# A nanobody against a bacterial 2'-5' RNA ligase

The surface this nanobody covered on a bacterial 2'-5' RNA ligase was largely built from loops, with aromatic side chains and prolines set among acidic residues.

The target: MFSDFLDLDATYPAELRDFREWHKGTPYFGFWAVEVSNPACLNKIEMYQEHLSDELHGGYARQPHITLAPAGLLADNHLPRDSVARQVEQLKKRSFRAFPLQLSGCNSFAVCPYLQIRDPLGNLDHIRECLGSIAEADNASGYTPHVTLGFYNQAYNPADIVEKIAEIRSYDISFMATEIVFAQYETRDVQGPYQVLHRIRLSSPDA

The starting nanobody: QVQLVESGGGLVQPGRSLRLSCAASGYISSFDIMAWYRQAPGKQRELVASILFGSYTNYADSVKGRFTISRDNGKNTVYLQMNSLKPEDTAVYYCNVGFTNYWGQGTQVTVSS

The two are predicted to dock like this:
């Protein structure tokens, strides 16, 4: 269950600064996502965030979501906004249907704990393949769909984190993905909120 | 303890190539940025290349077209293929998990005739 995480010697604390060397003055980074707005899912996310609050940086403001793919720095010399608009129109033509997902148990990457997403019908991978084709990007590498809870504030022993996660009884919540969004966040704020630029409504199951 | 291990450095003549590797321990998300920095004596550490996911790459202007960053997410390994090496590429090269203060020990690259 935690075998990959337990192979770490310690968690990696995030550095909360403006990474100018990375964004080179470009103020926004764009990405594709499914938002998480189901009230039971939001309550579960908040419960784990509060439970782990001593181990996580305060001020995590990015709204609950499932990242499908990074897109790029939003600038004419990287990812122009007109290119994004064309990609949105191409993705709309695929007419994806709304599909079920499950918010499952807590796990952790080296830099952040997360709630797992189960996708029994494989729709997230299928959408990612389409995005890769549209953007001429390789989205075939390993993908772990998840909802990030925050970023570690210090180096912790992974076994201690697992023990703390285990204090909460795990349970699954089913919900429907009804939209794909293209969103941006400010590159100067590692933990800042995102803004939705485009919404793609998925077809109802009866369509 | 060092959780990032760089390898592949060495002494080479100008115009030659080297391939650096960085093995990361543990569970790194494909959405984590992996990066190579370098530091020459008496200079500040500078970003050389970064990769997000498996294909979103960014390069310093001084290496663009000569260096290629790539990633094997299944093995938590990042590579830097350095072609057409110049004396000004001489530095210690460090692997980094992006947005963290977690660095390897570095590997020396020396380009001289």
């Amino acid at each position: 269950m935690f075998s990959d995480f337990l192979d770490l010697d310690a968690t990696y604390p995030a550095e909360l600064r403006d990474f100018r060397e990375w964004h080179k003055g470009t103020p926004y980074f764009g990405f594709w996502a499914v938002e998480v707005s189901n009230p039971a899912c939001l309550n579960k996310i908040e419960m784990y965030q509060e439970h782990l609050s001593d181990e996580l940086h305060g001020g995590y403001a990015r709204q609950p979501h499932i990242t499908l793919a990074p897109a790029g720095l939003l600038a004419d010399n990287h990812l122009p906004r007109d290119s994004v608009a064309r990609q949105v129109e191409q993705l709309k033509k695929r007419s994806f249907r709304a599909f079920p997902l499950q918010l499952s148990g807590c796990n952790s990457f080296a830099v952040c704990p997360y709630l797992q997403i189960r996708d029994p019908l494989g729709n997230l991978d299928h959408i990612r393949e389409c995005l890769g084709s549209i953007a001429e990007a390789d989205n075939a590498s390993g993908y772990t769909p998840h909802v990030t809870l925050g970023f570690y504030n210090q180096a912790y022993n992974p076994a201690d984190i697992v023990e703390k996660i285990a204090e909460i009884r795990s349970y699954d919540i089913s919900f429907m993905a009804t939209e794909i969004v293209f969103a941006q966040y400010e590159t100067r704020d590692v933990q800042g909120p995102y803004q939705v630029l485009h919404r793609i409504r998925l077809s109802s199951p009866d369509a | 303890q060092v959780q990032l291990v760089e390898s592949g450095g060495g002494l080479v003549q100008p115009g030659r190539s080297l391939r650096l590797s960085c093995a990361a321990s543990g569970y790194i998300s494909s959405f984590d940025i992996m990066a190579w920095y370098r530091q020459a004596p008496g200079k500040q550490r500078e970003l050389v290349a970064s990769i997000l996911f498996g294909s979103y790459t960014n390069y310093a202007d001084s290496v663009k077209g000569r260096f290629t960053i790539s990633r094997d997410n299944g093995k938590n390994t990042v590579y830097l293929q350095m072609n057409s090496l110049k004396p000004e590429d001489t530095a210690v090269y460090y692997c980094n998990v992006g947005f963290t203060n977690y660095w390897g020990q570095g590997t020396q690259v020396t380009v001289s005739s």

Every structure and outcome here was a computer prediction, not a measurement. Numbering runs sequentially along each chain. Each step was compared with the parent sequence, the best design up to then.

## S29D/T100P

For S29D/T100P, the predicted effect on binding was strongly unfavorable. The binder's Ser29 had rested on target Phe109, and its Thr100 on target Pro13. The variant could not be placed reliably; perhaps charge or a stiffened CDR3 was responsible.

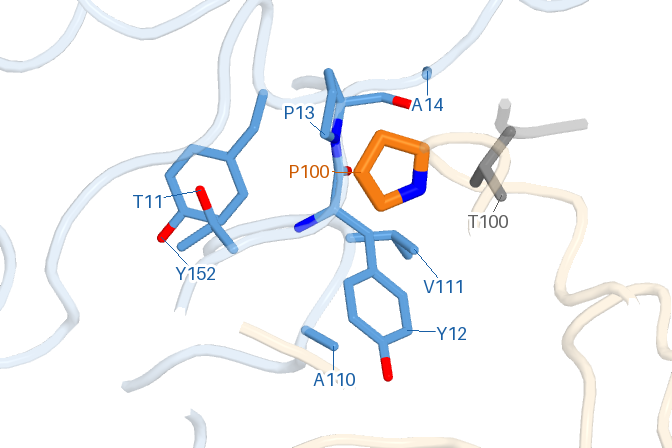
T100P overlaid on the parent's pose near target Tyr12 and Pro13, with the old side chain gray, the new orange and target residues blue. Throughout, dashed lines are the polar contacts of just the one model drawn; a bond that most other predictions lack is treated as absent in the text.

## F53G/S55N

Predicted binding rose with F53G/S55N, and both changes were kept. In CDR2, Gly53 gave up phenylalanine's contacts with target Ala69, Pro70 and Arg128, while Asn55 settled against target Asp138, which serine had only grazed. Removing the ring may have let the loop sit better.

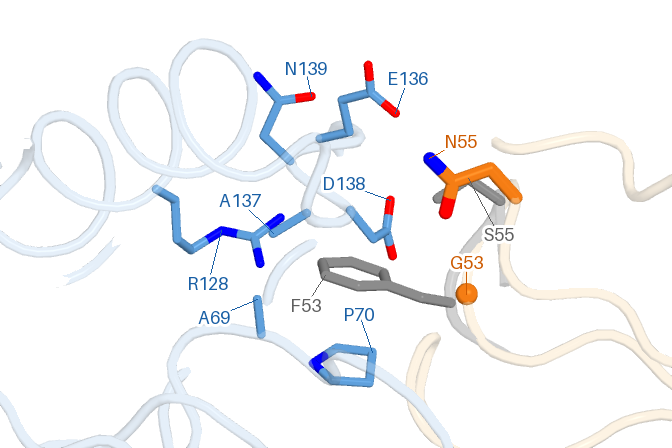
F53G/S55N with target Pro70, Arg128 and Asp138.

## F99L/T100G

F99L/T100G was a large predicted loss. In CDR3, Phe99 had lain against target Phe19, Trp22 and Val190, and Thr100 against target Tyr12, Pro13, Ala14 and Val111. No dependable complex emerged, possibly because smaller residues left these surfaces uncovered.

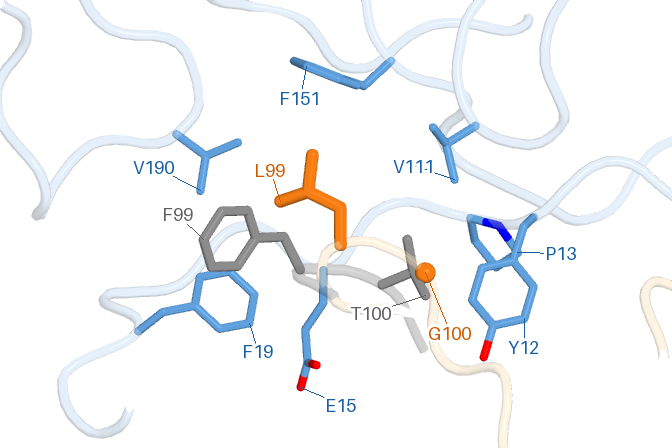
F99L/T100G with target Tyr12, Phe19 and Val111.

## Y27D/S29T

Y27D/S29T was modelled as strongly unfavorable. In CDR1, Asp27 kept tyrosine's backbone bond to target Ala110, but lost the packing and hydrogen bond with target Tyr114. It also put negative charge beside target Asp4, a likely repulsion. Thr29 stayed on target Phe109.

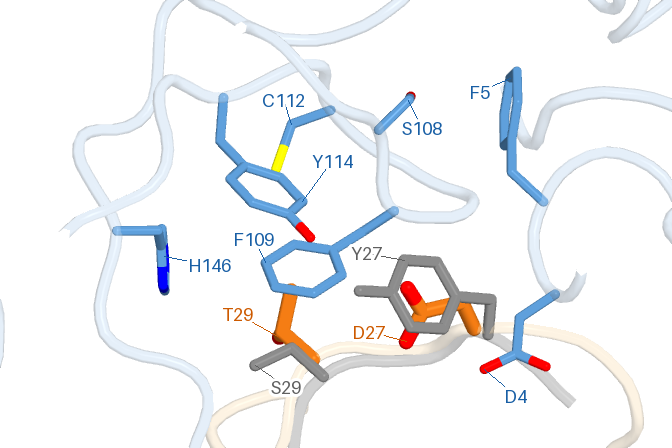
Y27D/S29T with target Asp4, Phe109 and Tyr114.

## S29T/Y59E

Expected binding dropped with S29T/Y59E. Thr29 still met target Phe109, and Glu59 preserved CDR2's backbone bond to target Lys24, so these contacts explained little. Elsewhere, the binder's Phe31 left target Leu68, and its Thr100 left target Tyr12 and Val111.

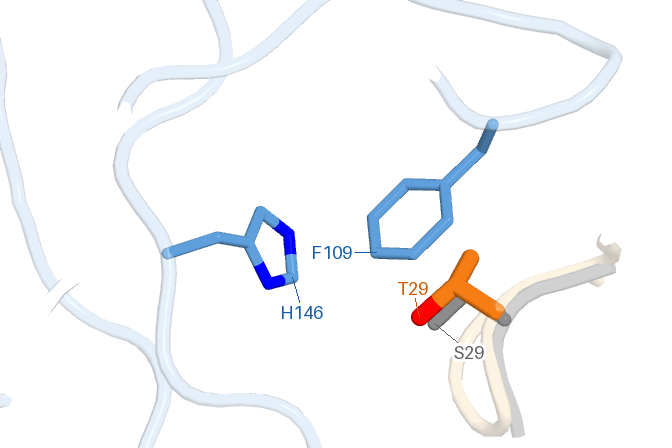
S29T with target Phe109 and His146.

## S29T/L52T

S29T/L52T was a heavy computed loss. Thr29 again touched target Phe109. In CDR2, Leu52 had bridged target Phe29 and Pro70, whereas the shorter, more polar threonine reached only Pro70. Lost hydrophobic cover plausibly contributed.

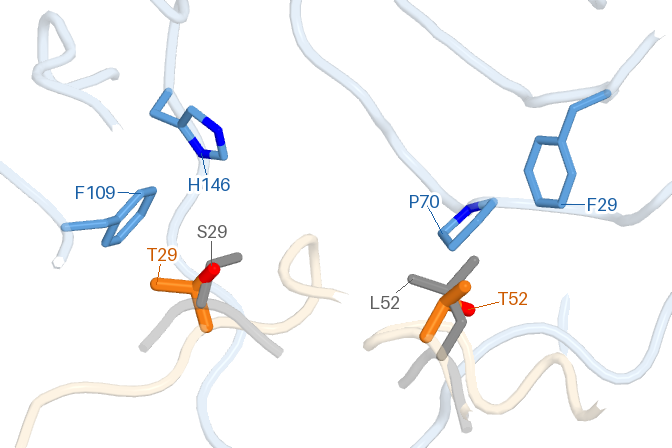
S29T/L52T with target Phe29, Pro70 and Phe109.

## F99Y/Y102L

The predicted effect of F99Y/Y102L was very unfavorable. It added a hydroxyl to the CDR3 ring beside target Phe19 and Trp22, and removed the ring lying on target Tyr12. Without a trustworthy pose, the cause stayed open.

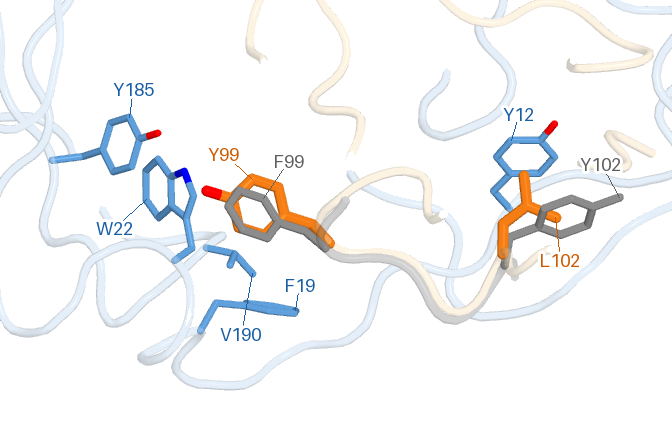
F99Y/Y102L overlaid on the parent's pose near target Tyr12, Phe19 and Trp22.

## F31Y/F99I

Modelled binding fell sharply with F31Y/F99I, and the variant's placement was uncertain. CDR1's Phe31 had nestled against target Thr67 through Pro70 and Tyr143. A hydroxyl may have crowded that site, or branched Ile99 may have fitted poorly against target Phe19 and Trp22.

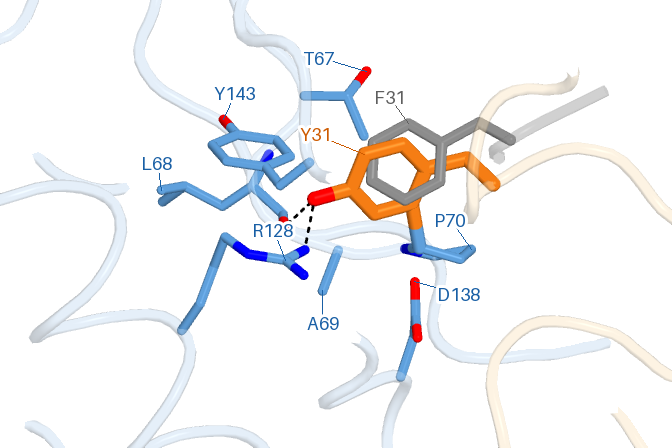
F31Y with target Thr67, Pro70 and Tyr143.

## Y56E/F99Y

Y56E/F99Y was a major predicted loss. CDR2's Tyr56 had covered target Phe29, Ala71 and Gly72 and bonded to the backbone of target Leu73; glutamate offered only a hydrogen bond to target His78. Tyr99 kept its backbone bond to target Glu15 but lost target Trp22. Both changes apparently sacrificed nonpolar packing.

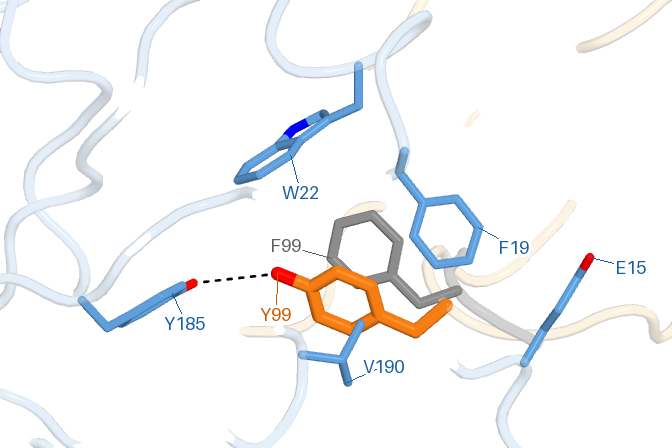
F99Y with target Glu15, Phe19 and Trp22.

## G53I/N58S

G53I/N58S came out strongly unfavorable in the prediction. Ile53 gained contact with target Pro70, but the shorter Ser58 lost asparagine's hydrogen bond to the backbone of target Trp22. Either that loss or renewed bulk in CDR2 could have mattered.

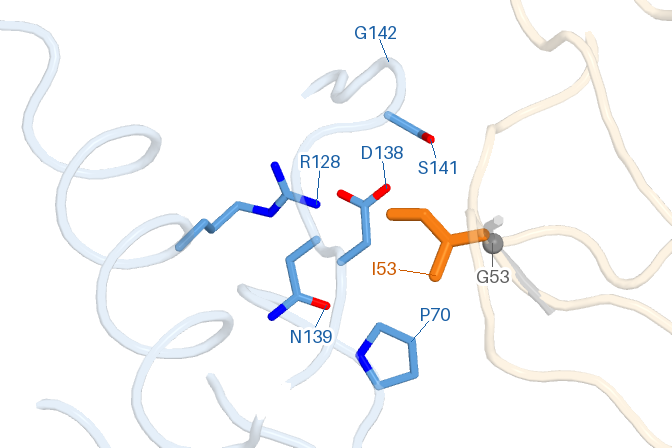
G53I with target Pro70, Arg128 and Asp138.

## S50Y/Y56T

Computed binding dropped steeply with S50Y/Y56T. In CDR2, Tyr50 packed against and hydrogen-bonded to target Trp22, which serine had scarcely reached. But the binder's Leu47 lost that tryptophan, and Thr56 made no lasting contact, probably being too small to replace tyrosine.

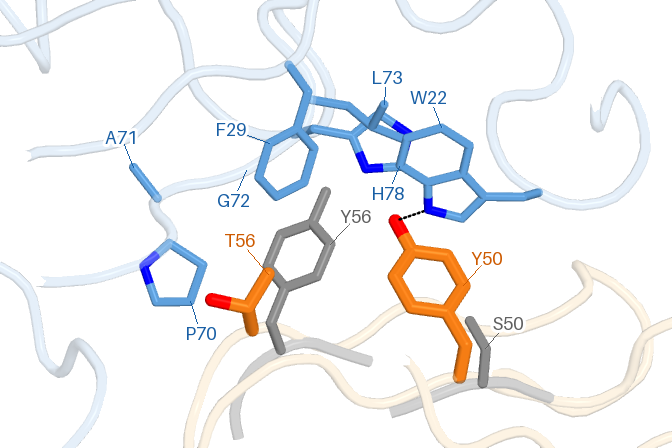
S50Y/Y56T with target Trp22, Phe29 and Gly72.

## I28W/F31K

I28W/F31K was a large loss for expected binding. Trp28 abandoned isoleucine's contact with target Tyr12, and Lys31 traded phenylalanine's broad packing for a hydrogen bond to target Thr148. The binder's Tyr27 also lost its backbone bond to target Ala110, suggesting that CDR1 had shifted.

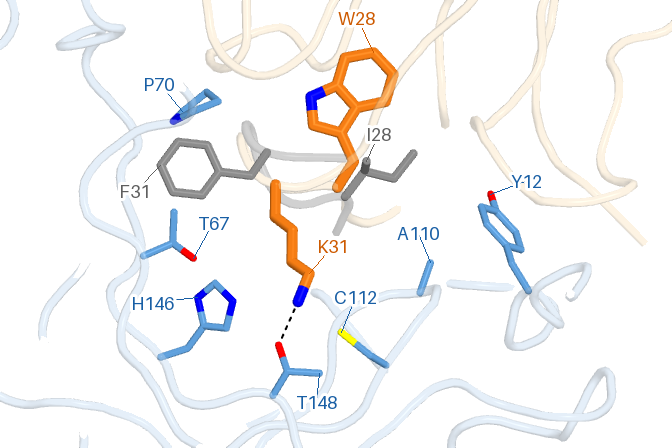
I28W/F31K with target Tyr12, Pro70 and Thr148.

## Y56I/N101K

The predicted effect of Y56I/N101K was favorable, and this became the parent sequence. Ile56 lost tyrosine's hydrogen bond but laid a nonpolar side chain over target Pro70, Ala71 and Gly72. In CDR3, Lys101 kept the backbone bond to target Pro13 and the contact with target Glu15, whose negative charge may have suited it.

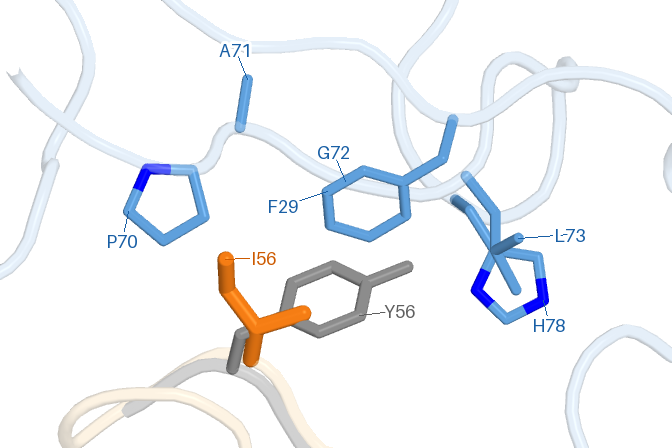
Y56I with target Pro70, Ala71 and Gly72.

## G53F/I56Y

Predicted binding dropped with G53F/I56Y, which restored the original rings. Phe53 reached target Pro70, Arg128 and Asn139, and Tyr56 hydrogen-bonded to target Leu73 and His78. However, the binder's Asn55 lost its bond to the backbone of target Glu136, so the bulk may have displaced CDR2.

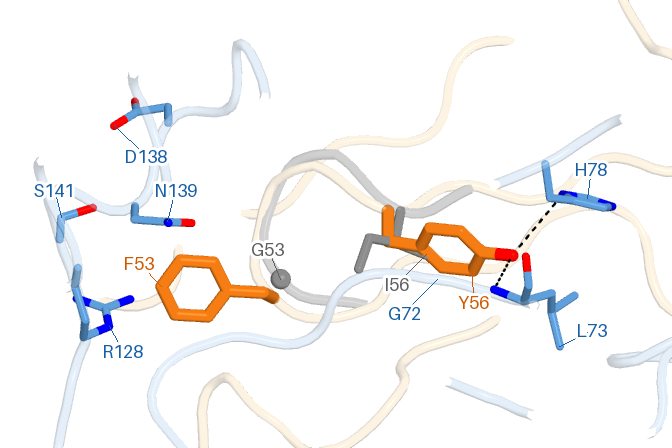
G53F/I56Y with target Leu73, His78 and Arg128.

## S29N/D32E

S29N/D32E was a predicted gain, and both CDR1 changes were carried forward. Local contacts did not explain it: Asn29 stayed on target Phe109, and Glu32, like aspartate, only brushed target Val111. The binder's framework residues Gln3 and Leu4 gained contacts with target Tyr12, perhaps through slight repositioning.

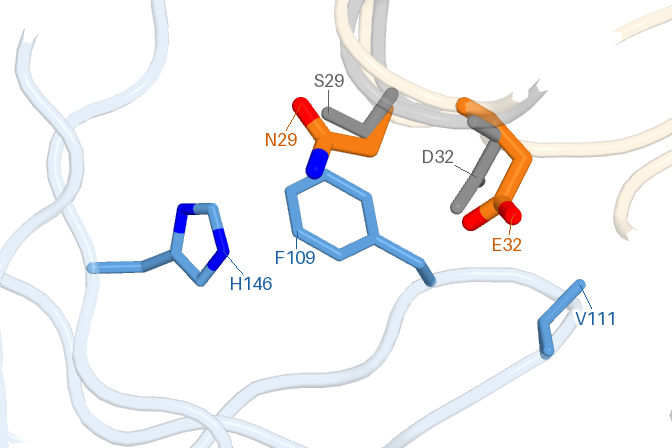
S29N/D32E with target Phe109 and Val111.

## I33M/F99D

I33M/F99D was strongly unfavorable for modelled binding and yielded no reliable pose. CDR1's Ile33 and CDR3's Phe99 had both leaned on target Trp22. Placing a carboxylate against that aromatic surface was probably costly, though methionine's share was unknown.

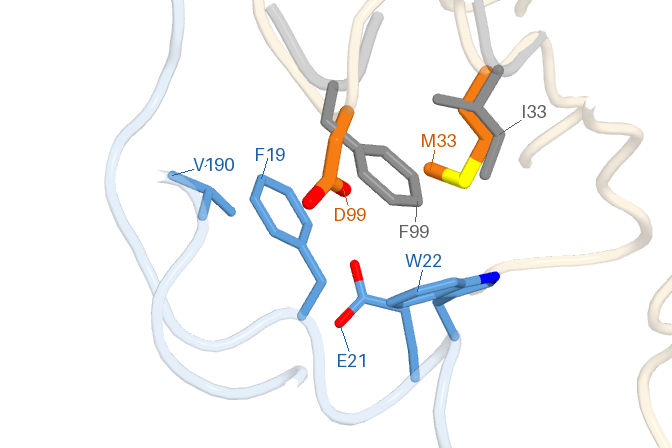
I33M/F99D overlaid on the parent's pose near target Phe19 and Trp22.

## What this target asked for

The best design combined S29N/D32E/F53G/S55N/Y56I/N101K. Its predicted binding far exceeded that of the start, with a confidently modelled interface.

Its sequence: QVQLVESGGGLVQPGRSLRLSCAASGYINSFEIMAWYRQAPGKQRELVASILGGNITNYADSVKGRFTISRDNGKNTVYLQMNSLKPEDTAVYYCNVGFTKYWGQGTQVTVSS

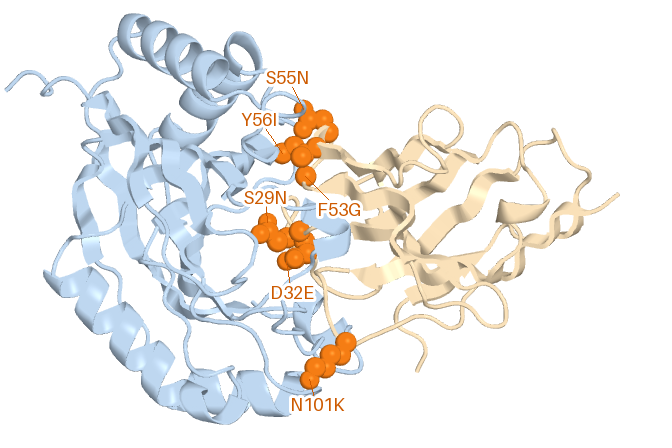
The final complex, with the target pale blue, the binder pale orange and the changed side chains as orange spheres.

Because changes came in pairs, single-position preferences remained inferences. The predictions favored keeping the binder's aromatic anchors: Tyr27 against target Phe109 and Tyr114, Phe31 against target Thr67 through Pro70, and Phe99 against target Phe19 and Trp22. Every variant that replaced one fared far worse.

In the binder's CDR2, they favored hydrophobic Leu52 and Ile56 near target Pro70, tiny Gly53, and asparagines at 55 and 58 to bond with the target's backbone. In its CDR3, they favored Thr100 and Tyr102 on target Tyr12, with Lys101 beside target Glu15. Binder Asn29 and Glu32 were favored together, for unclear reasons.

They argued against bulk at binder position 53, negative charge beside target Asp4, and trading nonpolar packing for an isolated hydrogen bond.